Tuning a helical minibinder against a Flammeovirga DUF4412 protein

The starting design was a 92-residue helical minibinder that lay against its target, a DUF4412 domain-containing protein from Flammeovirga, mainly through its first two helices. All structures and binding outcomes here are computed predictions, not measurements.

Target sequence: MKILQTIAFLLLCQLAVTAQTFQFDKQINFEVYENGTLQEYPQARALVGAQNVMGARVVLEEDAGAQYSVVDFEKGKIKVLMRQFGQKVALETDVNTDQLDVLGISDVPVTEDKKIKKEIIGIKCRTFKGTQDNKTVIVHVGKYNSDLKGYESFTKEICKKAGIELKDKEIILGVELIDNQSTGTFKAYIKNIKEKAFKIDTSSYTTLGSSGSFGIPGF

Starting binder sequence: LAFFRSLRARRRARKNPKNKPLIQVIRNGLALAAHSVFNDPDAKKGLSKREKQELIYEKGIYLFEKVEKGEITSEEEVMKEIRELTKYLKEN

Backbone model:
Amino acid sequence: MKILQTIAFLLLCQLAVTAQTFQFDKQINFEVYENGTLQEYPQARALVGAQNVMGARVVLEEDAGAQYSVVDFEKGKIKVLMRQFGQKVALETDVNTDQLDVLGISDVPVTEDKKIKKEIIGIKCRTFKGTQDNKTVIVHVGKYNSDLKGYESFTKEICKKAGIELKDKEIILGVELIDNQSTGTFKAYIKNIKEKAFKIDTSSYTTLGSSGSFGIPGF
Amino acid sequence: LAFFRSLRARRRARKNPKNKPLIQVIRNGLALAAHSVFNDPDAKKGLSKREKQELIYEKGIYLFEKVEKGEITSEEEVMKEIRELTKYLKEN
């Protein structure tokens, strides 16, 4: 068997493994403040449903050329789905906490601060706070009554690295980041959770593997 | 946080519909660069993954702002910036 035939077979096996449909029935909307100012347009949305999968609509706009990010906690994979000049392409990699934690919440050790009283979407929070290297991190968690499976898995991954011991059905409801040196602040809170049916069918995408051979065109 | 600043810069650049093709080049190119960097077993680890993520988002801010201002108008210049970033991130 020639090396080229072996490579082609491995690539085809990767494509077969990644074909699936993701179904979501809820959208988590966030309100985001930078330096005390509410942002002018929606910045972050998370899609969840019955599957242990989270859609990251933060990188998506309604007419922006259909770029989606999907985290599959059952298979341990992150997929970035994009269109490239009429071709649907999927980039796939293993889940890692650093990619999930885009805000760097887990970079600072935190401990529970029972003096902080915070309520988000009508839920009383348990709050964790820590300061290291001129960076203050505050994490608000609370129990949500409905199953938010992929967002619960997301919460568990972030909080495990941050040293937060979650109670049953606790999810991250809000985060606050304070840069004491630059005077910058970032705050994100769940604004609402809406019923919203959305489906991502990956069968029409060509998945590119993690072989390291894929590069920028013109190389 | 460069991530949200990058999204804001992109939205501002998209207000001019003539920018849409170049914005798509930036988005796709940075996604490919990130995939290439984080899945290359030979990439150096002097910078942490978080530091590399922040540099990618900072490049996004730079490119979207240049497009918004009309200071970058060609795919070649965008791809040059992205190739240079990719090389830097793999070497550090």
């Amino acid at each position: 068997m020639k090396i080229l035939q072996t490579i082609a077979f491995l690539l085809l096996c990767q494509l077969a493994v990644t074909a699936q449909t993701f179904q979501f029935d809820k959208q988590i909307n966030f309100e985001v403040y930078e330096n005390g100012t509410l942002q002018e347009y929606p910045q972050a949305r998370a899609l969840v449903g019955a599957q242990n999968v989270m859609g990251a609509r933060v990188v998506l706009e309604e007419d922006a050329g259909a770029q989606y990010s999907v985290v599959d906690f059952e298979k341990g994979k992150i997929k970035v789905l994009m269109r490239q000049f009429g071709q649907k392409v999927a980039l796939e990699t293993d889940v890692n906490t650093d990619q999930l934690d885009v805000l760097g919440i887990s970079d600072v050790p935190v401990t529970e601060d029972k003096k902080i009283k915070k309520e988000i979407i009508g839920i009383k929070c348990r709050t964790f706070k820590g300061t290291q290297d001129n960076k203050t991190v505050i994490v608000h968690v609370g129990k949500y009554n409905s199953d938010l499976k992929g967002y619960e898995s997301f919460t568990k991954e972030i909080c495990k690295k941050a040293g937060i011991e979650l109670k049953d059905k606790e999810i991250i409801l809000g985060v606050e980041l304070i840069d004491n040196q630059s005077t910058g602040t970032f705050k994100a809170y769940i604004k609402n959770i809406k019923e919203k049916a959305f489906k991502i069918d990956t069968s029409s995408y060509t998945t590119l593997g993690s072989s390291g051979s894929f590069g920028i065109p013109g190389f | 946080l460069a991530f949200f600043r990058s999204l804001r810069a992109r939205r501002r650049a998209r207000k001019n519909p003539k920018n849409k093709p170049l914005i798509q080049v930036i988005r796709n190119g940075l996604a490919l660069a990130a995939h290439s960097v984080f899945n290359d077993p030979d990439a150096k680890k002097g910078l942490s993954k978080r530091e590399k993520q922040e540099l990618i988002y900072e490049k996004g801010i730079y490119l979207f702002e240049k497009v918004e201002k009309g200071e970058i108008t060609s795919e070649e210049e965008v791809m040059k910036e992205i190739r240079e970033l990719t090389k830097y991130l793999k070497e550090n």

At the binder's N-terminus, L1, F3 and F4 covered a hydrophobic patch made of target V32, V102, L103, L177 and F186, while R8 and R14, further along helix 1, paired with target glutamates. Helix 2 ran across target Q67, M82 and L91, hydrogen bonding to exposed strand backbone. From helix 3, binder R50 reached target D98, D101 and D107. Each step mutated the best design so far, called the baseline.

The first step, F38Y, was predicted to be beneficial. The phenylalanine, on helix 2, had no lasting partner, whereas tyrosine rested against target T93 and Q99. A ring with a hydroxyl plausibly suited these polar neighbours better. Nearby, binder H35 gained a hydrogen bond to the backbone of target L208, and binder S36 met target F219. Y38 was kept.

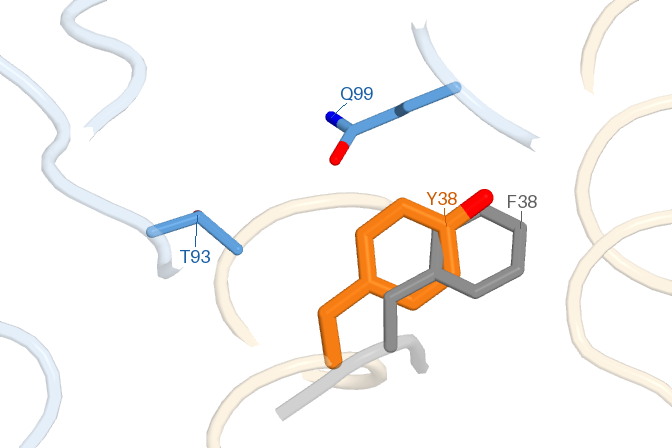
F38Y beside target T93 and Q99, with the old side chain gray, the new one orange and target residues blue. Dashes in these pictures mark polar contacts in a single prediction; only those that persist from model to model count as bonds in the text.

With R14H and A31F, computed binding went down. Histidine traded a salt bridge to target E62 for simple contact with E61. Binder A31 had only grazed target Q67, V80, M82 and L91; phenylalanine pressed on M82, the binder shifted, and its N28 lost a hydrogen bond to target Q67. Either crowding or the lost charge could have been responsible, and neither mutation was kept.

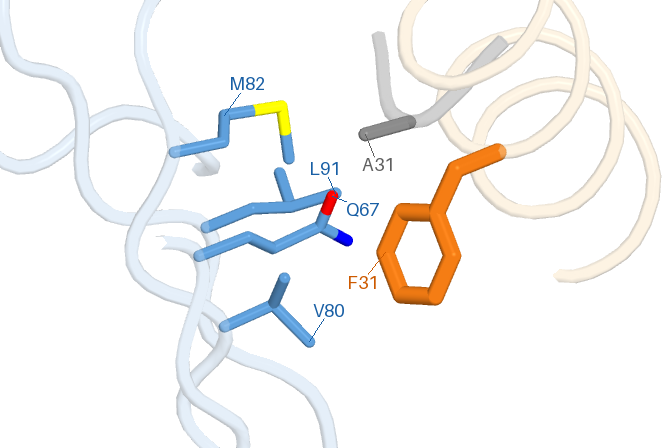
A31F among target Q67, V80, M82 and L91.

The pair Q24E and R27M was predicted to be neutral. Glutamate gave up the glutamine's hydrogen bond to the backbone of target G65. Methionine found target V59, where the arginine had been only loosely engaged in this baseline. A polar loss and a hydrophobic gain may have cancelled, and the baseline stood.

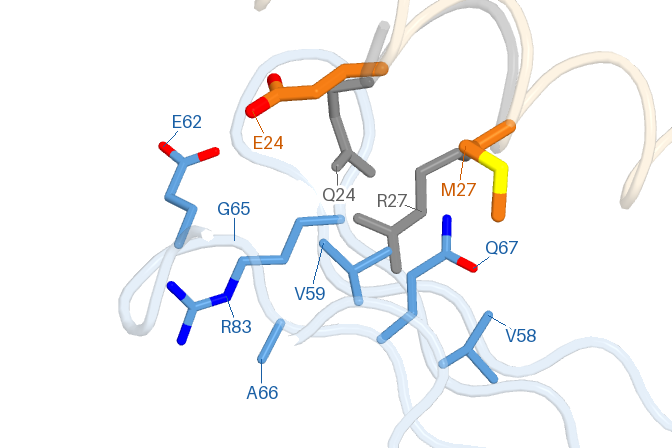
Q24E and R27M near target V59, G65, Q67 and R83.

R11W with A33Y underperformed badly in silico and was discarded. Tryptophan lay on target P42 in place of the arginine's hydrogen bond to the E40 backbone, and the tyrosine found no stable partner. The binder moved, pulling its N28 away from target Q67, M82 and Q84. Unseating helix 2 was a likely cost, though either bulky ring could have caused it.

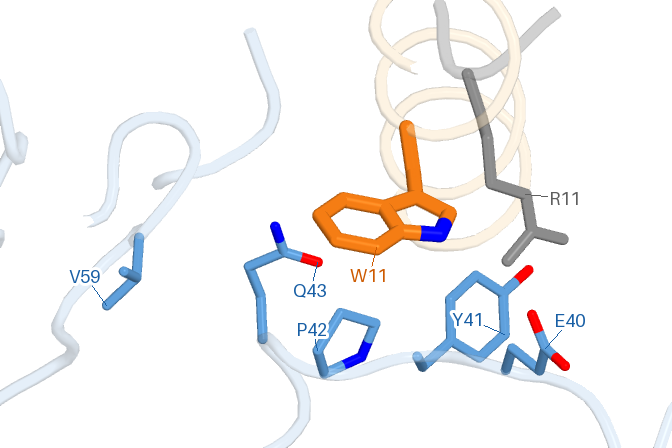
R11W beside target E40, Y41, P42 and Q43.

Next came R10M and R11H, and computed binding went up. Binder R10 had merely brushed the target, but methionine settled on target V58 and L60, a natural match for a flexible nonpolar chain. Histidine exchanged the bond to target E40 for contact with P42, as tryptophan had, but the binder stayed in place. Binder Q24 also gained a hydrogen bond to the backbone of target R83. Both mutations were carried forward, their separate contributions unknown.

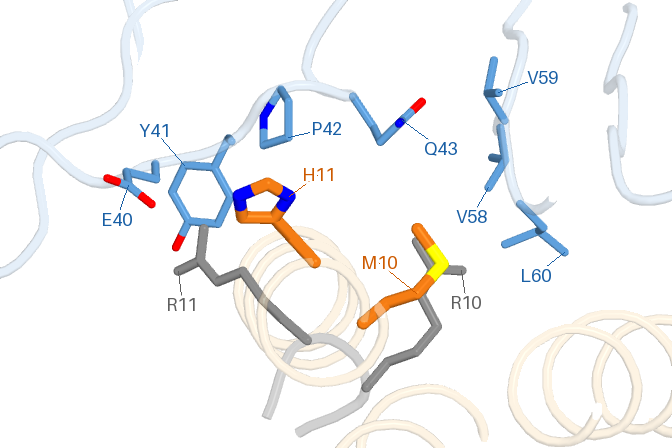
R10M and R11H with target E40, P42, V58 and L60.

R27M on its own left computed binding about level. In this baseline the arginine lay along target V58 and L60 and hydrogen bonded to Q67. Methionine lost those bonds but leaned on target V59 and Q67, suggesting that a long nonpolar chain could do much of the arginine's job. It was not adopted.

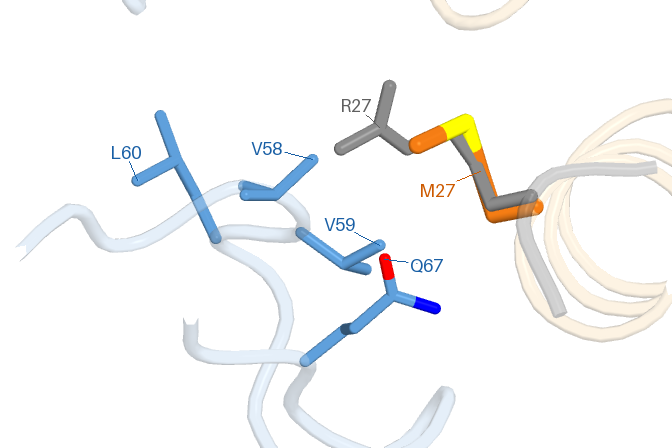
R27M among target V58, V59, L60 and Q67.

The design carrying F4P and R83E was predicted to bind more weakly. Binder F4 had filled a pocket lined by target V32, Y41, A44, L103 and F186, and proline reached only the last two. On helix 4, glutamate gave up binder R83's contact with target G218 and F219. Both mutations removed packing, so either could explain the drop, and both were set aside.

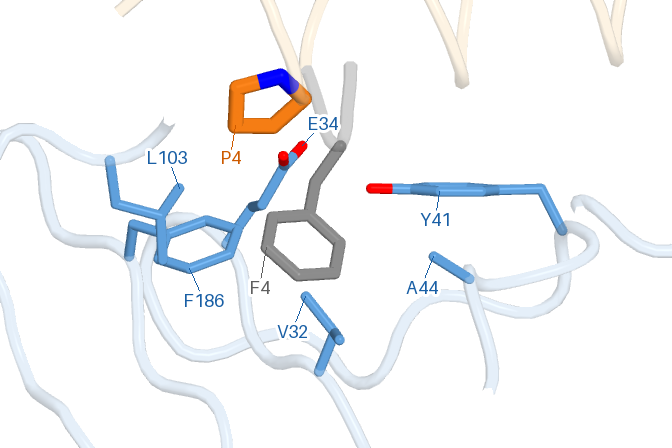
F4P with target V32, Y41, A44, L103 and F186.

Q24K together with Y38N performed about like the baseline in silico, and was not retained. Lysine still hydrogen bonded to the backbone of target R83 and touched Q84, though the bond to A64 went. Asparagine hardly reached target Q99, on which the tyrosine had rested. Either that contact mattered little by now or the lysine compensated.

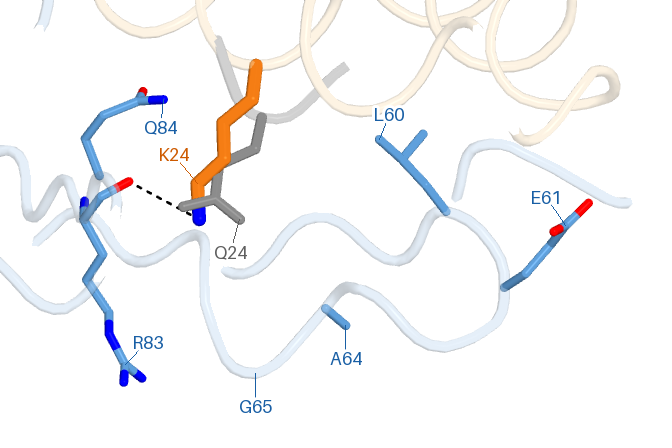
Q24K near target A64, G65, R83 and Q84.

After R8M and L32Q, computed binding fell sharply, and the baseline stayed. Binder R8 had hydrogen bonded to target Q39 and lain against Y41, while binder L32 had nestled among target M82, L91, I216 and F219. The mutant could not be placed reliably, so its contacts are unknown. Burying a polar amide in that greasy cluster is a plausible cause, but losing the arginine may also have mattered.

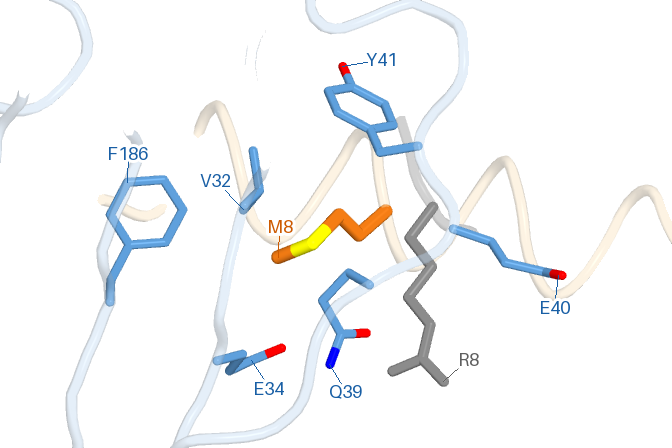
The site of R8M, with target E34, Q39 and Y41.

L1I combined with K20R outperformed the baseline in silico. Leucine had touched target F186; isoleucine added L177, and its main chain hydrogen bonded to that of target V102. Arginine preserved the lysine's contact with target E61 and added a salt bridge to E62. A snugger hydrophobic fit and better pairing with the acidic loop may both have helped, and the pair joined the baseline.

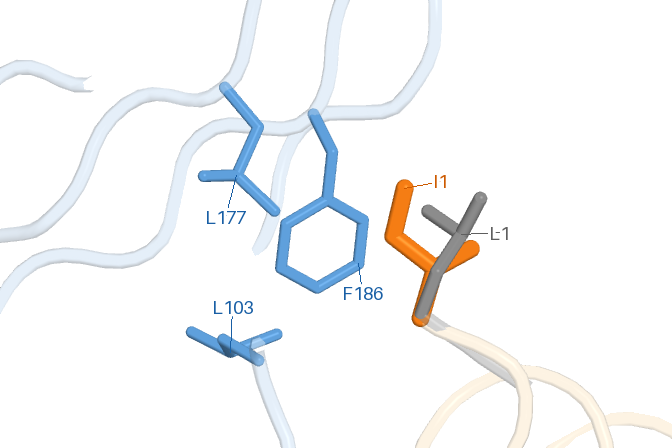
L1I beside target L103, L177 and F186.

I23Y was predicted to be strongly deleterious and was dropped. The isoleucine had made no persistent target contact, and tyrosine only skimmed target V59, so local contacts do not explain the size of the effect. Further off, binder F4 lost target V32 and A44, and binder R14 lost its bond to the target V59 backbone. Perhaps the larger ring disturbed how helix 1 sat against helix 2.

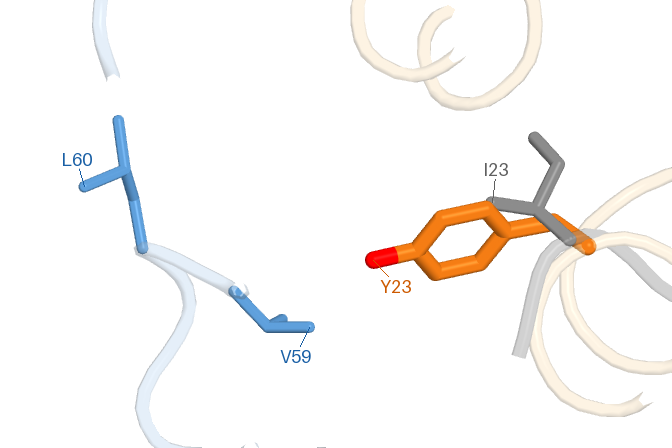
I23Y near target V59 and L60.

Tried alone, Q24E lowered computed binding and was not kept. Glutamine had touched target L60 and hydrogen bonded to the target R83 backbone, whereas glutamate made only glancing contact. Unlike glutamine or lysine, it cannot donate a hydrogen bond to a backbone carbonyl. Its earlier neutral showing came alongside R27M and in a baseline lacking that particular bond, which may explain the difference.

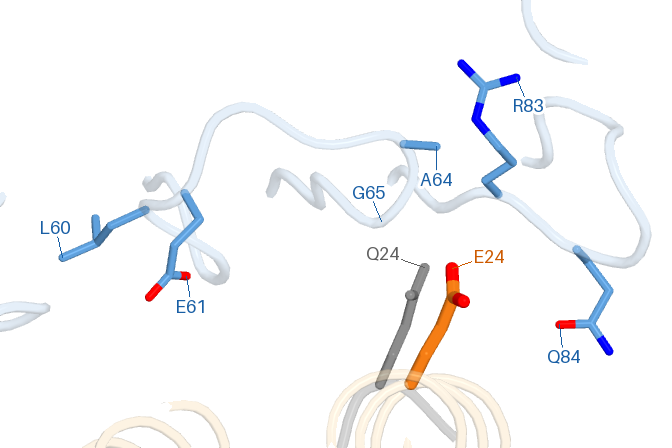
Q24E with target L60, A64, G65 and R83.

H11Y plus R27K underperformed in silico, leaving the baseline unchanged. Histidine by now had no steady partner, and tyrosine reached target L60. Lysine formed a salt bridge with target D63 but gave up the arginine's packing against V58, L60 and Q67. Binder I1 and R14 also lost hydrogen bonds to the target backbone, so the new contacts apparently did not repay the old.

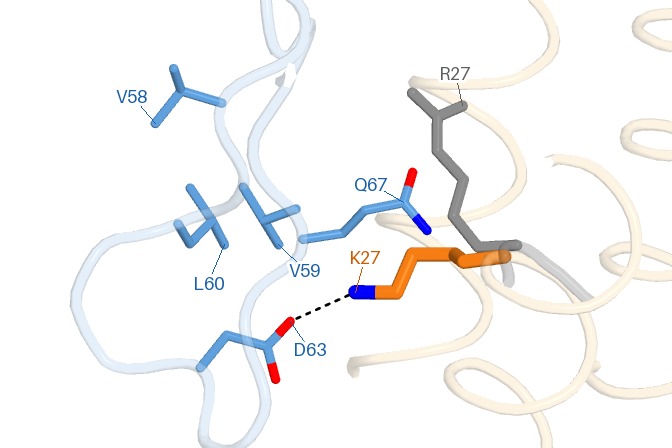
R27K among target V58, L60, D63 and Q67.

The A31V variant was predicted to bind more weakly and was also left behind. Valine made real contact with target V80 and M82, which alanine had scarcely reached, yet binder R14 came off target V59 and binder R20 off target E61. Together with A31F, this suggested that helix 2 needs a small residue here to seat properly.

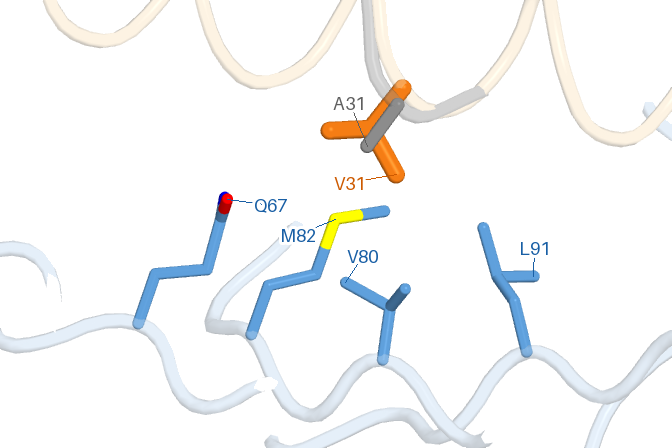
A31V facing target Q67, V80, M82 and L91.

Pairing R27G with R83V sent computed binding down, and neither was adopted. Glycine offered only a main-chain hydrogen bond to target Q67, leaving V58 and L60 without their partner. Valine preserved binder R83's contacts with target G218 and F219, although binder H35 lost target S213, and binder D40 and P41 lost target F214. Glycine, which also tends to loosen helices, is the likelier culprit, but it was not tested alone.

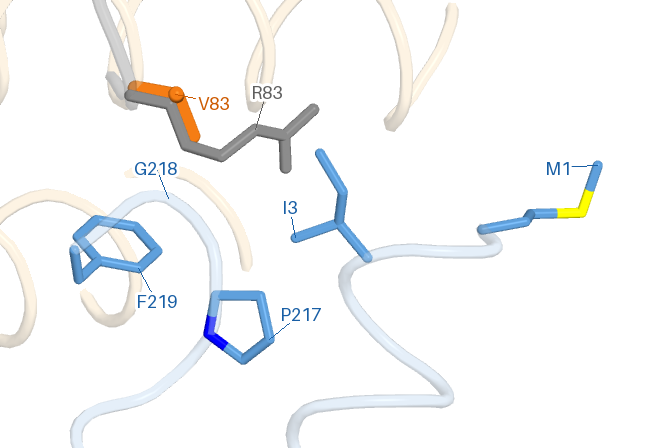
Binder R83V beside target P217, G218 and F219.

The best design overall carried L1I, R10M, R11H, K20R and F38Y. It was predicted to bind far more tightly than the starting design, with a confidently modelled interface.

Final binder sequence: IAFFRSLRAMHRARKNPKNRPLIQVIRNGLALAAHSVYNDPDAKKGLSKREKQELIYEKGIYLFEKVEKGEITSEEEVMKEIRELTKYLKEN

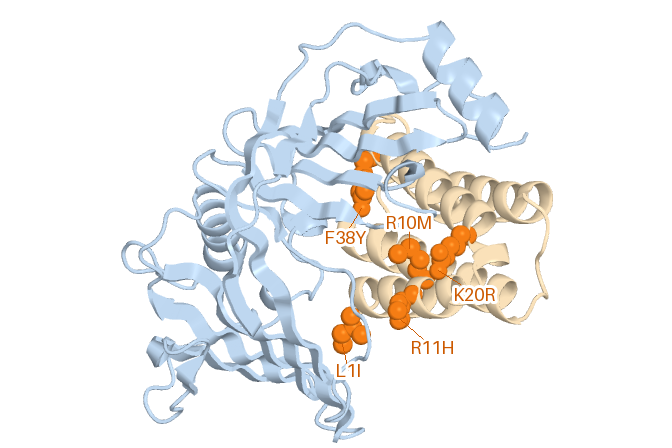
The final complex, with the target pale blue, the binder pale orange and side chains that differ from the start as orange spheres.

For this target, the predictions favor a binder with several hydrophobic anchors. Binder I1 and an aromatic F4 covered the patch around target F186, a nonpolar M10 met target V58, and L32 sat among target M82, L91 and F219, with helix 4 also closing around F219. A tyrosine at binder position 38 suited the polar edge at target Q99.

Around those anchors, they favor hydrogen bond donors at binder positions 24, 28 and 35 to meet exposed target backbone, and a long side chain, arginine or methionine, at 27. Arginines matched the acidic surfaces: binder R5 and R8 at target E34, binder R20 at target E62, and binder R50 at target D101 and D107. The predictions argue against enlarging binder A31, or placing tyrosine at 23 or glutamate at 24. Less certainly, since these came in pairs, they disfavor proline at 4, large aromatics at 11, glycine at 27 and a polar residue at 32. Added local contact tended not to pay when the rest of the interface loosened to make room for it.